Side-chain edits in a minibinder for 5-hydroxyisourate hydrolase

The target was 5-hydroxyisourate hydrolase, an enzyme of urate breakdown, from a flowering plant of the Pentapetalae. Its site comprised an N-terminal helix, parts of the strands of the enzyme's body, and the surrounding loops.

Target sequence: MKAEDRVSVIGGHLTATTVSDASVGKTSANPNPTRTRPPITTHVLDVSRGSPAAGIEVQLETWKGPEPRPLFGKSYTGGWAFLGSSTTNNDGRSGQLMSVVDDINPGIYRISFNTGKYCPSGFFPYVSIVFEIKETQKREHFHLPLLLSPFSFSTYRGS

The binder had 79 residues and met this site with two helices.

Starting sequence: HHGGMSPEDEARDVRREDLKIKEIQLFVLMVDAADLIRELQADNVMSEAKKQNLLAQARGLMREAQRMVREVQRQMAAL

Here is the predicted structure of the unmutated complex.
């Protein structure tokens, strides 16, 4: 890539990175909710570009198999129940992946990202992250961003 | 309950996570700008005038990203 093109790309991403608070909250359609967003949300950043990753399909599932949790090292042909899916927007945010509820059911969840479609030359055909929500956490919010590069990814638990 | 999640608490959480992602994004852009500066400094093909013009632009991008990181950090501290 020519140096002029590199300058233009970096400048474009800086301009697109808004720091001012422009959020304007609207209450949900539910007359008396205590939440306005679903308990599990995500955000995808393309680390190699320094930009949001738009157009990534995201899927959320919960464990409903015969054991209380999927056993490490055991192959299952079923047991994961679909909760919802969405595609990331231009800000790298997914739409609603599950119902807006006050209490999330405790249990095991799997969030999956179609990284292979986004980056066909990358190492990851898809990325799945399995996590647990405990009884003591049923009122918490779980923000699970994906920081994606062609040959590396990371995540962390936010709120 | 986790301290009783109010609409105000929810909005603050949303803003905190947005600011965290923006901070990471800005740090990545700073690394990109630094790499570009090093590549320009090592270039021995383009004219010196063009090289200095591009260096000035890349250094300007670095300063702007640094300013934006400070603003993100200020807003995070105010939550």

All structures and outcomes below were computed with a structure prediction model rather than measured, and real binding may differ. Each mutant was made from, and compared with, the best design up to that point, called the parent. Edited residues always belonged to the binder.

1. Glu17→Arg was paired with Ala65→Leu. Glu17, in helix 1, had lain against target His143, Gly158 and Ser159, hydrogen-bonding to the last one's backbone; Ala65, in helix 2, had touched target Leu14. Predicted binding after these edits was worse than the parent's. The mutant could not be placed reliably, so charge reversal and added bulk both remained possible causes.

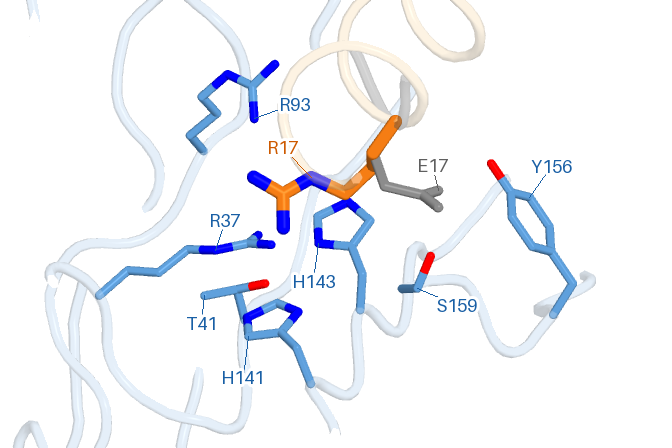
Glu17→Arg, overlaid on the parent's pose, with the old side chain gray, the new one orange, and target residues including Arg37, Arg93, His143 and Ser159 blue. Here and below, any dashes link polar atoms that lie close in one sampled model; the discussion ignores those that don't recur across predictions.

2. His2→Lys altered the binder's N-terminal loop, where the histidine had grazed target Glu140. Carrying this edit, the binder was essentially unchanged in predicted binding. Lys2 found no lasting partner, perhaps because the chain end was too mobile to hold a charge pair.

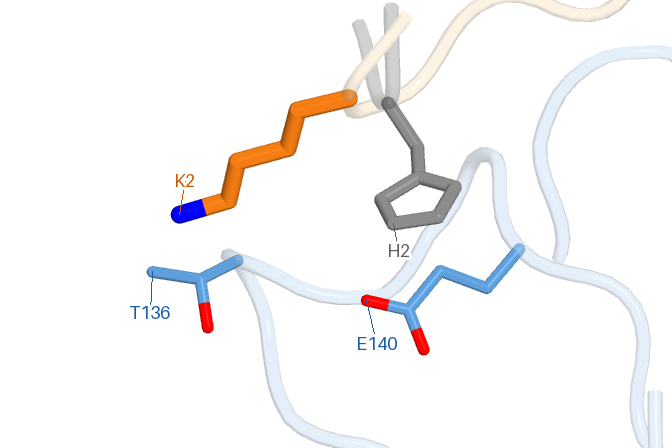
His2→Lys, with target Thr136 and Glu140.

3. Leu40→Glu replaced a helix 1 residue at the margin of the site, just within reach of target Ala3. Against the parent, the mutant was computed to be about equivalent. Glu40 rested on Ala3, while binder Gln25 lost contact with target Thr17. This edge position apparently accepted either a nonpolar or a charged side chain.

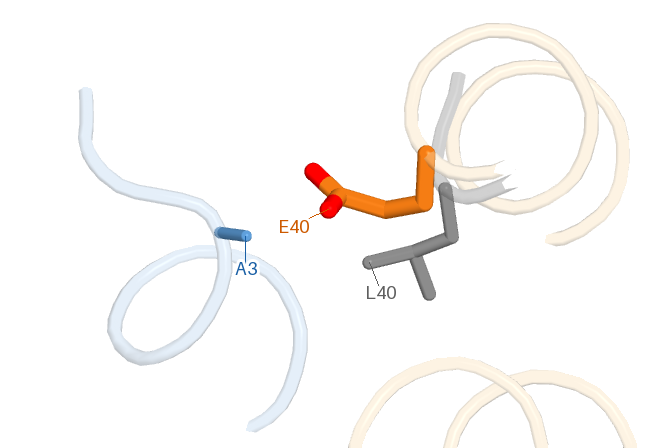
Leu40→Glu, with target Ala3.

4. Glu10→Leu came with Met68→Ser. Glu10, in helix 1, had lain along target Arg35, Thr36 and Arg37, hydrogen-bonding to the backbone and side chain of Thr36; Met68, in helix 2, had touched target Thr17 and Val19. For this mutant, binding was expected to deteriorate. No dependable complex emerged. Leucine cannot make those hydrogen bonds and serine offers little packing surface, so either edit could have been responsible.

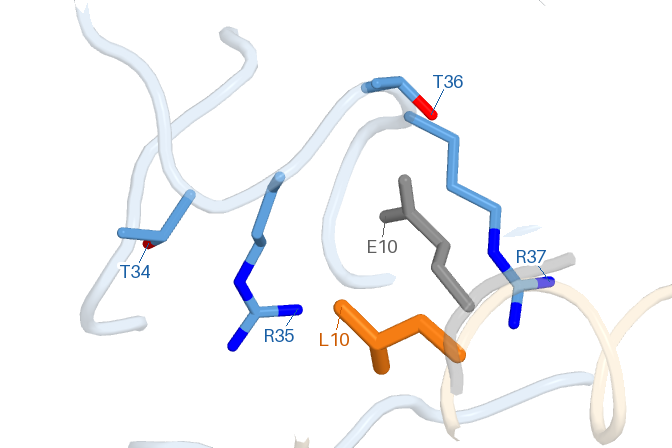
Glu10→Leu, overlaid on the parent's pose, with target Thr34 through Arg37.

5. Ile21→Phe and Lys22→Arg changed neighbours in the middle of helix 1. Ile21 had touched target His43 and Pro145, and Lys22 had hydrogen-bonded to the backbone of target Thr18. Predicted binding was far better than the parent's, and both edits were carried forward. Phe21 lay on the target strand bearing His43, Val44 and Leu45 and reached Pro52, while Arg22 hydrogen-bonded to the backbone of target His13 and Leu14. Binder Ile24 also gained contact with target Tyr156, and binder Leu29 with target Ile10. The broad ring plausibly covered the strand more fully while the guanidinium held the end of the target helix, although their shares could not be separated.

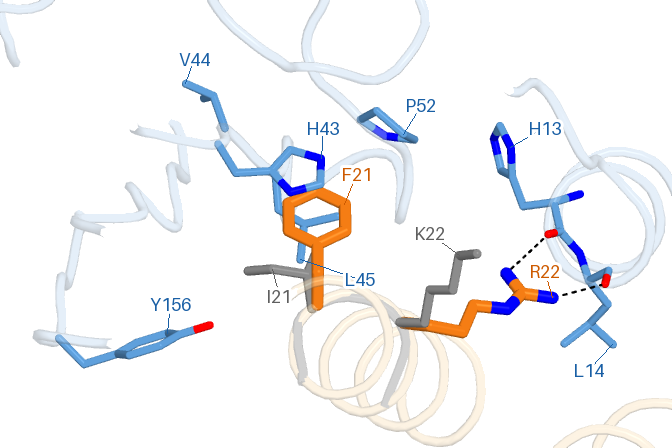
Ile21→Phe and Lys22→Arg, with target His13, Leu14, His43, Val44, Leu45 and Pro52.

6. Glu10→Met was combined with Leu29→Met. Glu10 had hydrogen-bonded to target Thr36, and Leu29, in helix 1, had sat among target Ile10, His13, Leu14 and Gly50. Carrying both edits, the binder was greatly impaired in modelled binding. Met10 touched target Thr34 and Arg35 without hydrogen bonds, Met29 kept only His13 and Leu14, and binder Arg22 lost its bonds to the target backbone. Both polar anchoring and nonpolar fit seemed to have suffered.

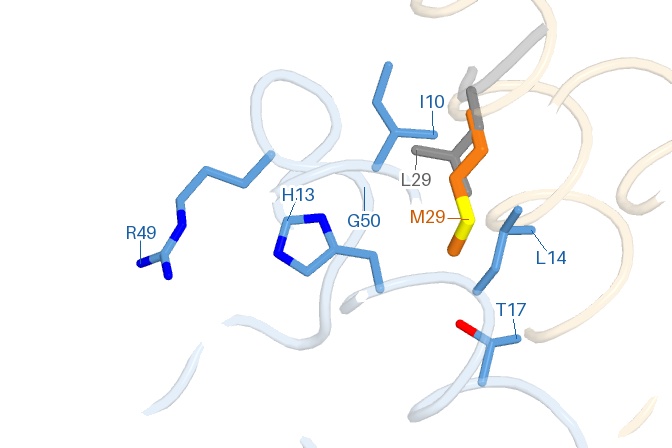
Leu29→Met, with target Ile10, His13, Leu14 and Gly50.

7. Asp18→Gln accompanied Ala65→Val. Asp18, in helix 1, had formed a salt bridge with target Arg93, and Ala65 had touched target Leu14. Against the parent, predicted binding was far weaker. The mutant's placement was uncertain, leaving the lost charge and a β-branched residue in helix 2 as unconfirmed explanations.

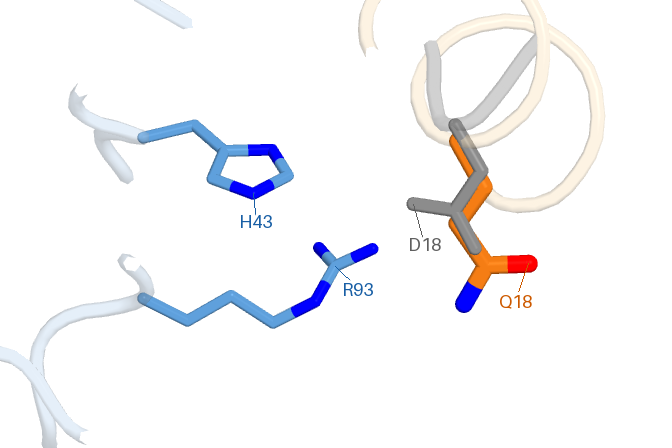
Asp18→Gln, overlaid on the parent's pose, with target His43 and Arg93.

8. Gln25→Thr shortened a helix 1 residue that had lain on target Leu45 and Gly50 and hydrogen-bonded to the glycine's backbone. For this mutant, binding was expected to deteriorate sharply. Thr25 retained only Leu45, and binder Arg22 left the target helix for a salt bridge with target Asp21. Threonine, although polar, was probably too short to reach Gly50.

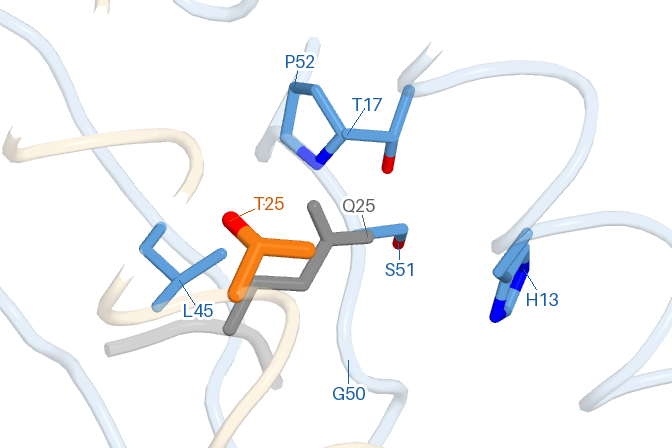
Gln25→Thr, with target Leu45, Gly50, Ser51 and Pro52.

9. Met68→Phe placed a ring where methionine, in this parent, had touched target Leu14. Computed binding after the edit was worse than the parent's. Phe68 kept Leu14 and added target Thr18, but binder Arg22 again lost its hydrogen bonds. The rigid ring may have disturbed the region where the target helix ended.

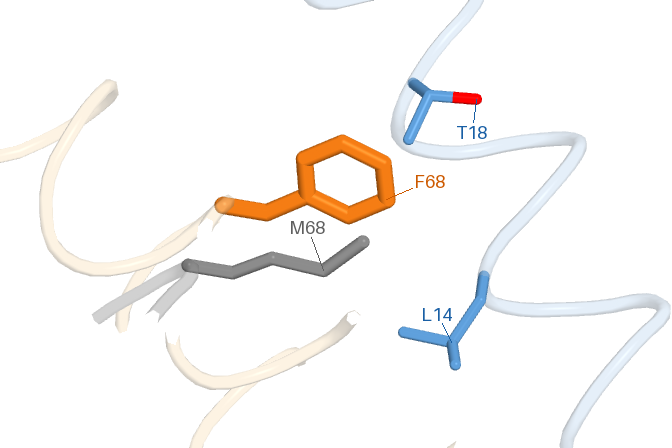
Met68→Phe, with target Leu14 and Thr18.

10. Arg16→Leu was made with Phe21→Leu. Arg16, in helix 1, had only brushed target Ser159, whereas Phe21 had covered target His43, Val44, Leu45 and Pro52. Carrying these edits, the binder was severely impaired in predicted binding. Leu16 made no persistent contact, and Leu21 touched target His43 and Pro145, as isoleucine had. Loss of the ring was the likelier cause, though it was not tested alone.

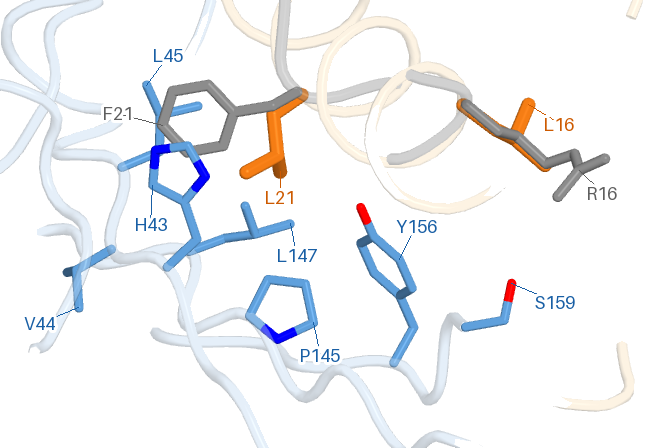
Phe21→Leu and Arg16→Leu, with target His43, Val44, Leu45, Pro145 and Ser159.

11. Val14→Ser replaced a helix 1 residue that had rested on target Arg37. Against the parent, modelled binding was roughly equivalent. Ser14 scarcely reached the arginine, suggesting that this packing had contributed little.

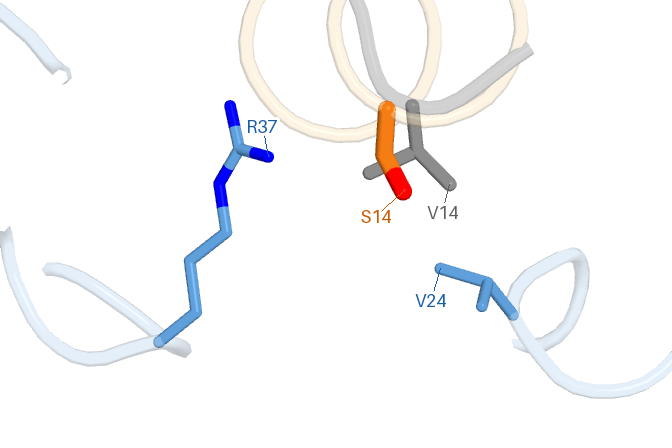
Val14→Ser, with target Val24 and Arg37.

12. Glu17→Ser shortened the side chain that had spanned target His143, Gly158 and Ser159. For this mutant, binding was predicted to deteriorate greatly. Ser17 kept only His143, and the hydrogen bond to the Ser159 backbone disappeared. The position seemed to need glutamate's reach, its negative charge, or both.

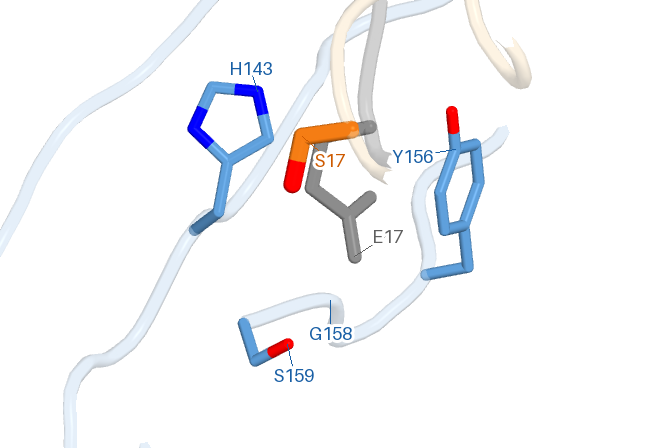
Glu17→Ser, with target His143, Tyr156, Gly158 and Ser159.

13. Asp32→His changed a helix 1 residue whose only partner had been target Ile10. Predicted binding after the edit was better than the parent's, and the mutant became the new parent. His32 kept Ile10, lay against target Ser48 and Arg49, and hydrogen-bonded to the backbone of target Val47. The imidazole probably helped by bridging the target's helix and loop with a flat face and a polar edge.

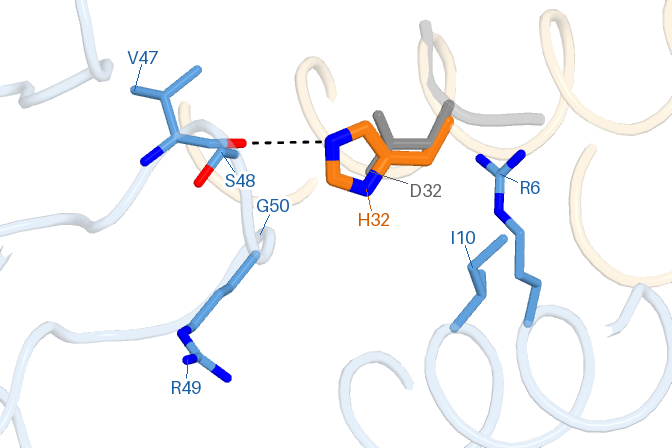
Asp32→His, with target Ile10, Val47, Ser48 and Arg49.

14. Lys20→Gln removed a positive charge from helix 1, where the lysine had grazed target Tyr156. Carrying this edit, the binder was improved in modelled binding, and the edit was retained. Gln20 merely brushed target Gly158, but binder Glu17 exchanged target Gly158 and Ser159 for salt bridges with target Arg37 and Arg93. The benefit was probably indirect: a lysine one helical turn away may have competed for the glutamate.

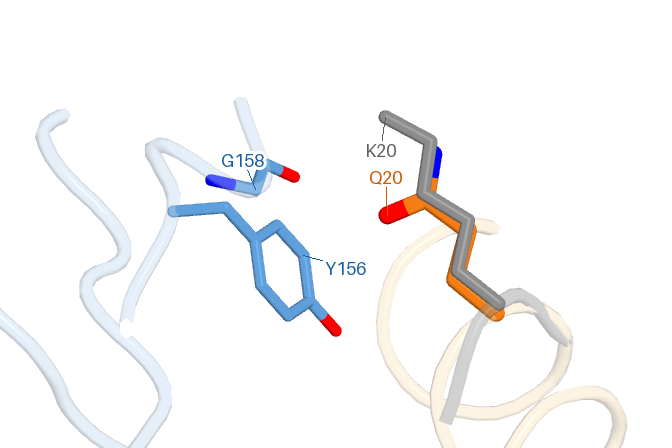
Lys20→Gln, with target Tyr156 and Gly158.

15. His2→Lys was joined by Lys50→Arg. In this parent, His2 had rested on target Glu140, and Lys50, in helix 2, had formed a salt bridge with target Glu4. Against the parent, predicted binding was about equivalent. Each new residue kept the same partner, consistent with either basic side chain serving opposite Glu4.

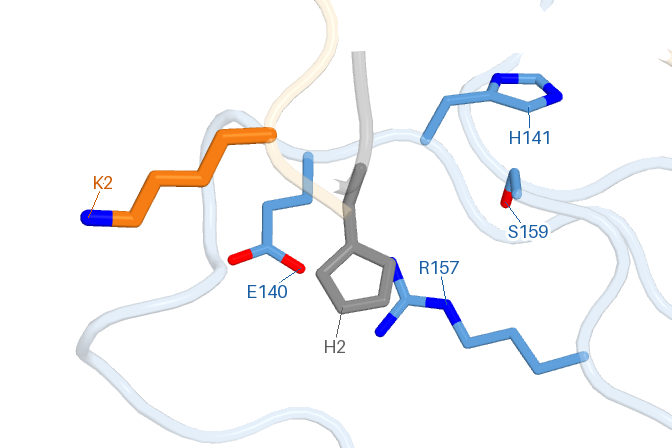
His2→Lys, with target Glu140, His141, Arg157 and Ser159.

16. Leu29→Val trimmed the side chain lodged among target Ile10, His13, Leu14 and Gly50. For this mutant, binding was expected to deteriorate steeply. Val29 lost Ile10 and Gly50, and two binder residues elsewhere lost target partners: Glu17 parted from Arg93, and His32 from Arg49. Because the longer methionine had also missed Ile10 and Gly50, leucine's shape probably mattered as well as its size.

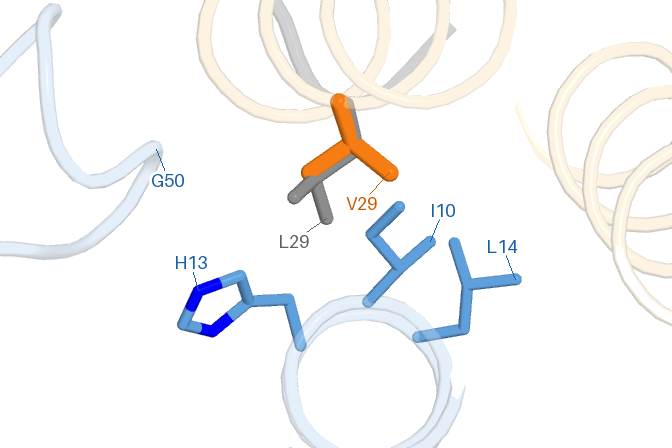
Leu29→Val, with target Ile10, His13, Leu14 and Gly50.

17. His32→Gln was paired with Met68→Phe. His32 had linked target Ile10 to the loop from Val47 to Arg49, and Met68 had touched target Leu14. Computed binding was worse than the parent's. Gln32 kept Ile10 and hydrogen-bonded to the backbone of target Val47 and Ser48 but lacked the ring's packing on the loop; Phe68 stayed on Leu14. Since Met68→Phe alone had been unfavorable earlier, the decline could not be assigned to glutamine.

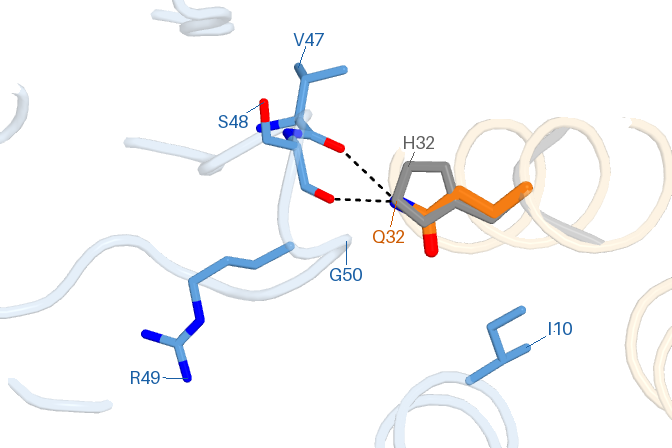
His32→Gln, with target Ile10, Val47, Ser48 and Arg49.

18. Arg22→Phe replaced the residue that had hydrogen-bonded to the backbone of target His13 and Leu14 and touched target Val19. Carrying this edit, the binder was impaired in predicted binding. Phe22 lay on target Thr17 instead. Carbonyls at a helix end suit hydrogen-bond donors, and phenylalanine's lack of a side-chain donor likely explained the loss.

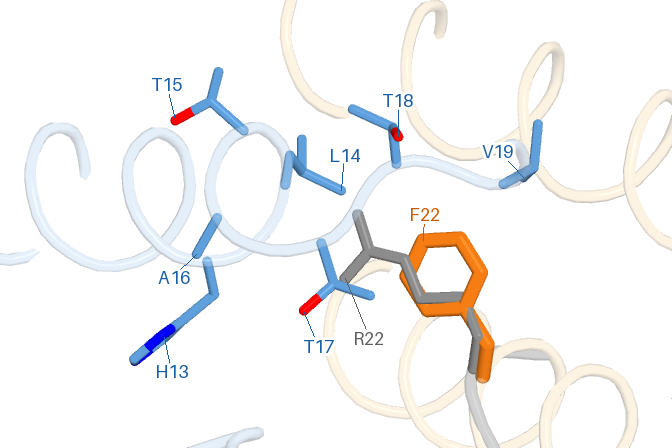
Arg22→Phe, with target His13, Leu14, Thr17 and Val19.

19. His32→Arg lengthened the residue that had met target Ile10, Val47, Ser48 and Arg49. Against the parent, modelled binding was weaker. Arg32 kept Ile10 and hydrogen-bonded to the Ser48 backbone, but lost the Val47 bond and the loop packing; binder Glu17 also parted from target Arg93. A flexible cation probably fitted less well beside target Arg49 than the compact ring had.

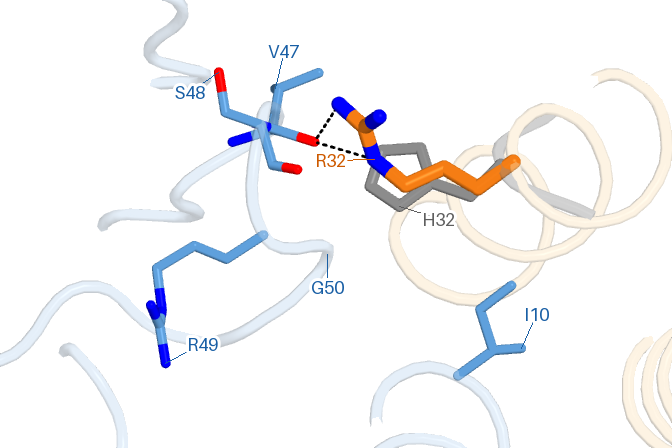
His32→Arg, with target Ile10, Val47, Ser48 and Arg49.

The best design of the series was mutant 14, carrying Lys20→Gln, Ile21→Phe, Lys22→Arg and Asp32→His. Its predicted binding was far better than that of the starting design, and its interface was modelled with confidence.

Final sequence: HHGGMSPEDEARDVRREDLQFREIQLFVLMVHAADLIRELQADNVMSEAKKQNLLAQARGLMREAQRMVREVQRQMAAL

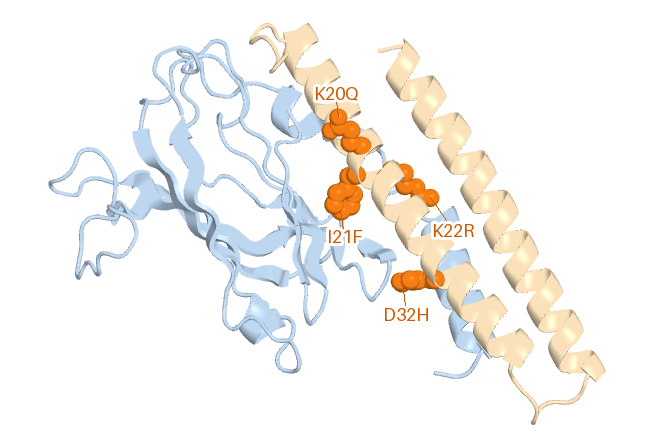
The whole final complex, with the target pale blue, the binder pale orange, and the side chains that differ from the start as orange spheres.

Against this target, the predictions favored an interface carried mainly by binder helix 1. Its nonpolar centre was an aromatic ring at position 21, over the target's His43 strand, and leucine at 29, between the target helix and Gly50. Around these, the preferred side chains reached target backbone: arginine at 22 for His13 and Leu14, glutamine at 25 for Gly50, and histidine at 32 for Val47. Glutamate at 17, facing target Arg37 and Arg93, did best with neutral glutamine at 20. Binder Glu10, Asp18 and a small residue at 65 also appeared worth keeping, though only paired edits supported this.

The predictions disfavored shortening binder residues 17, 25 or 29, placing phenylalanine at 22 or 68, and placing arginine at 32. Binder positions 2, 14, 40 and 50 tolerated the substitutions tried and offered the most apparent freedom.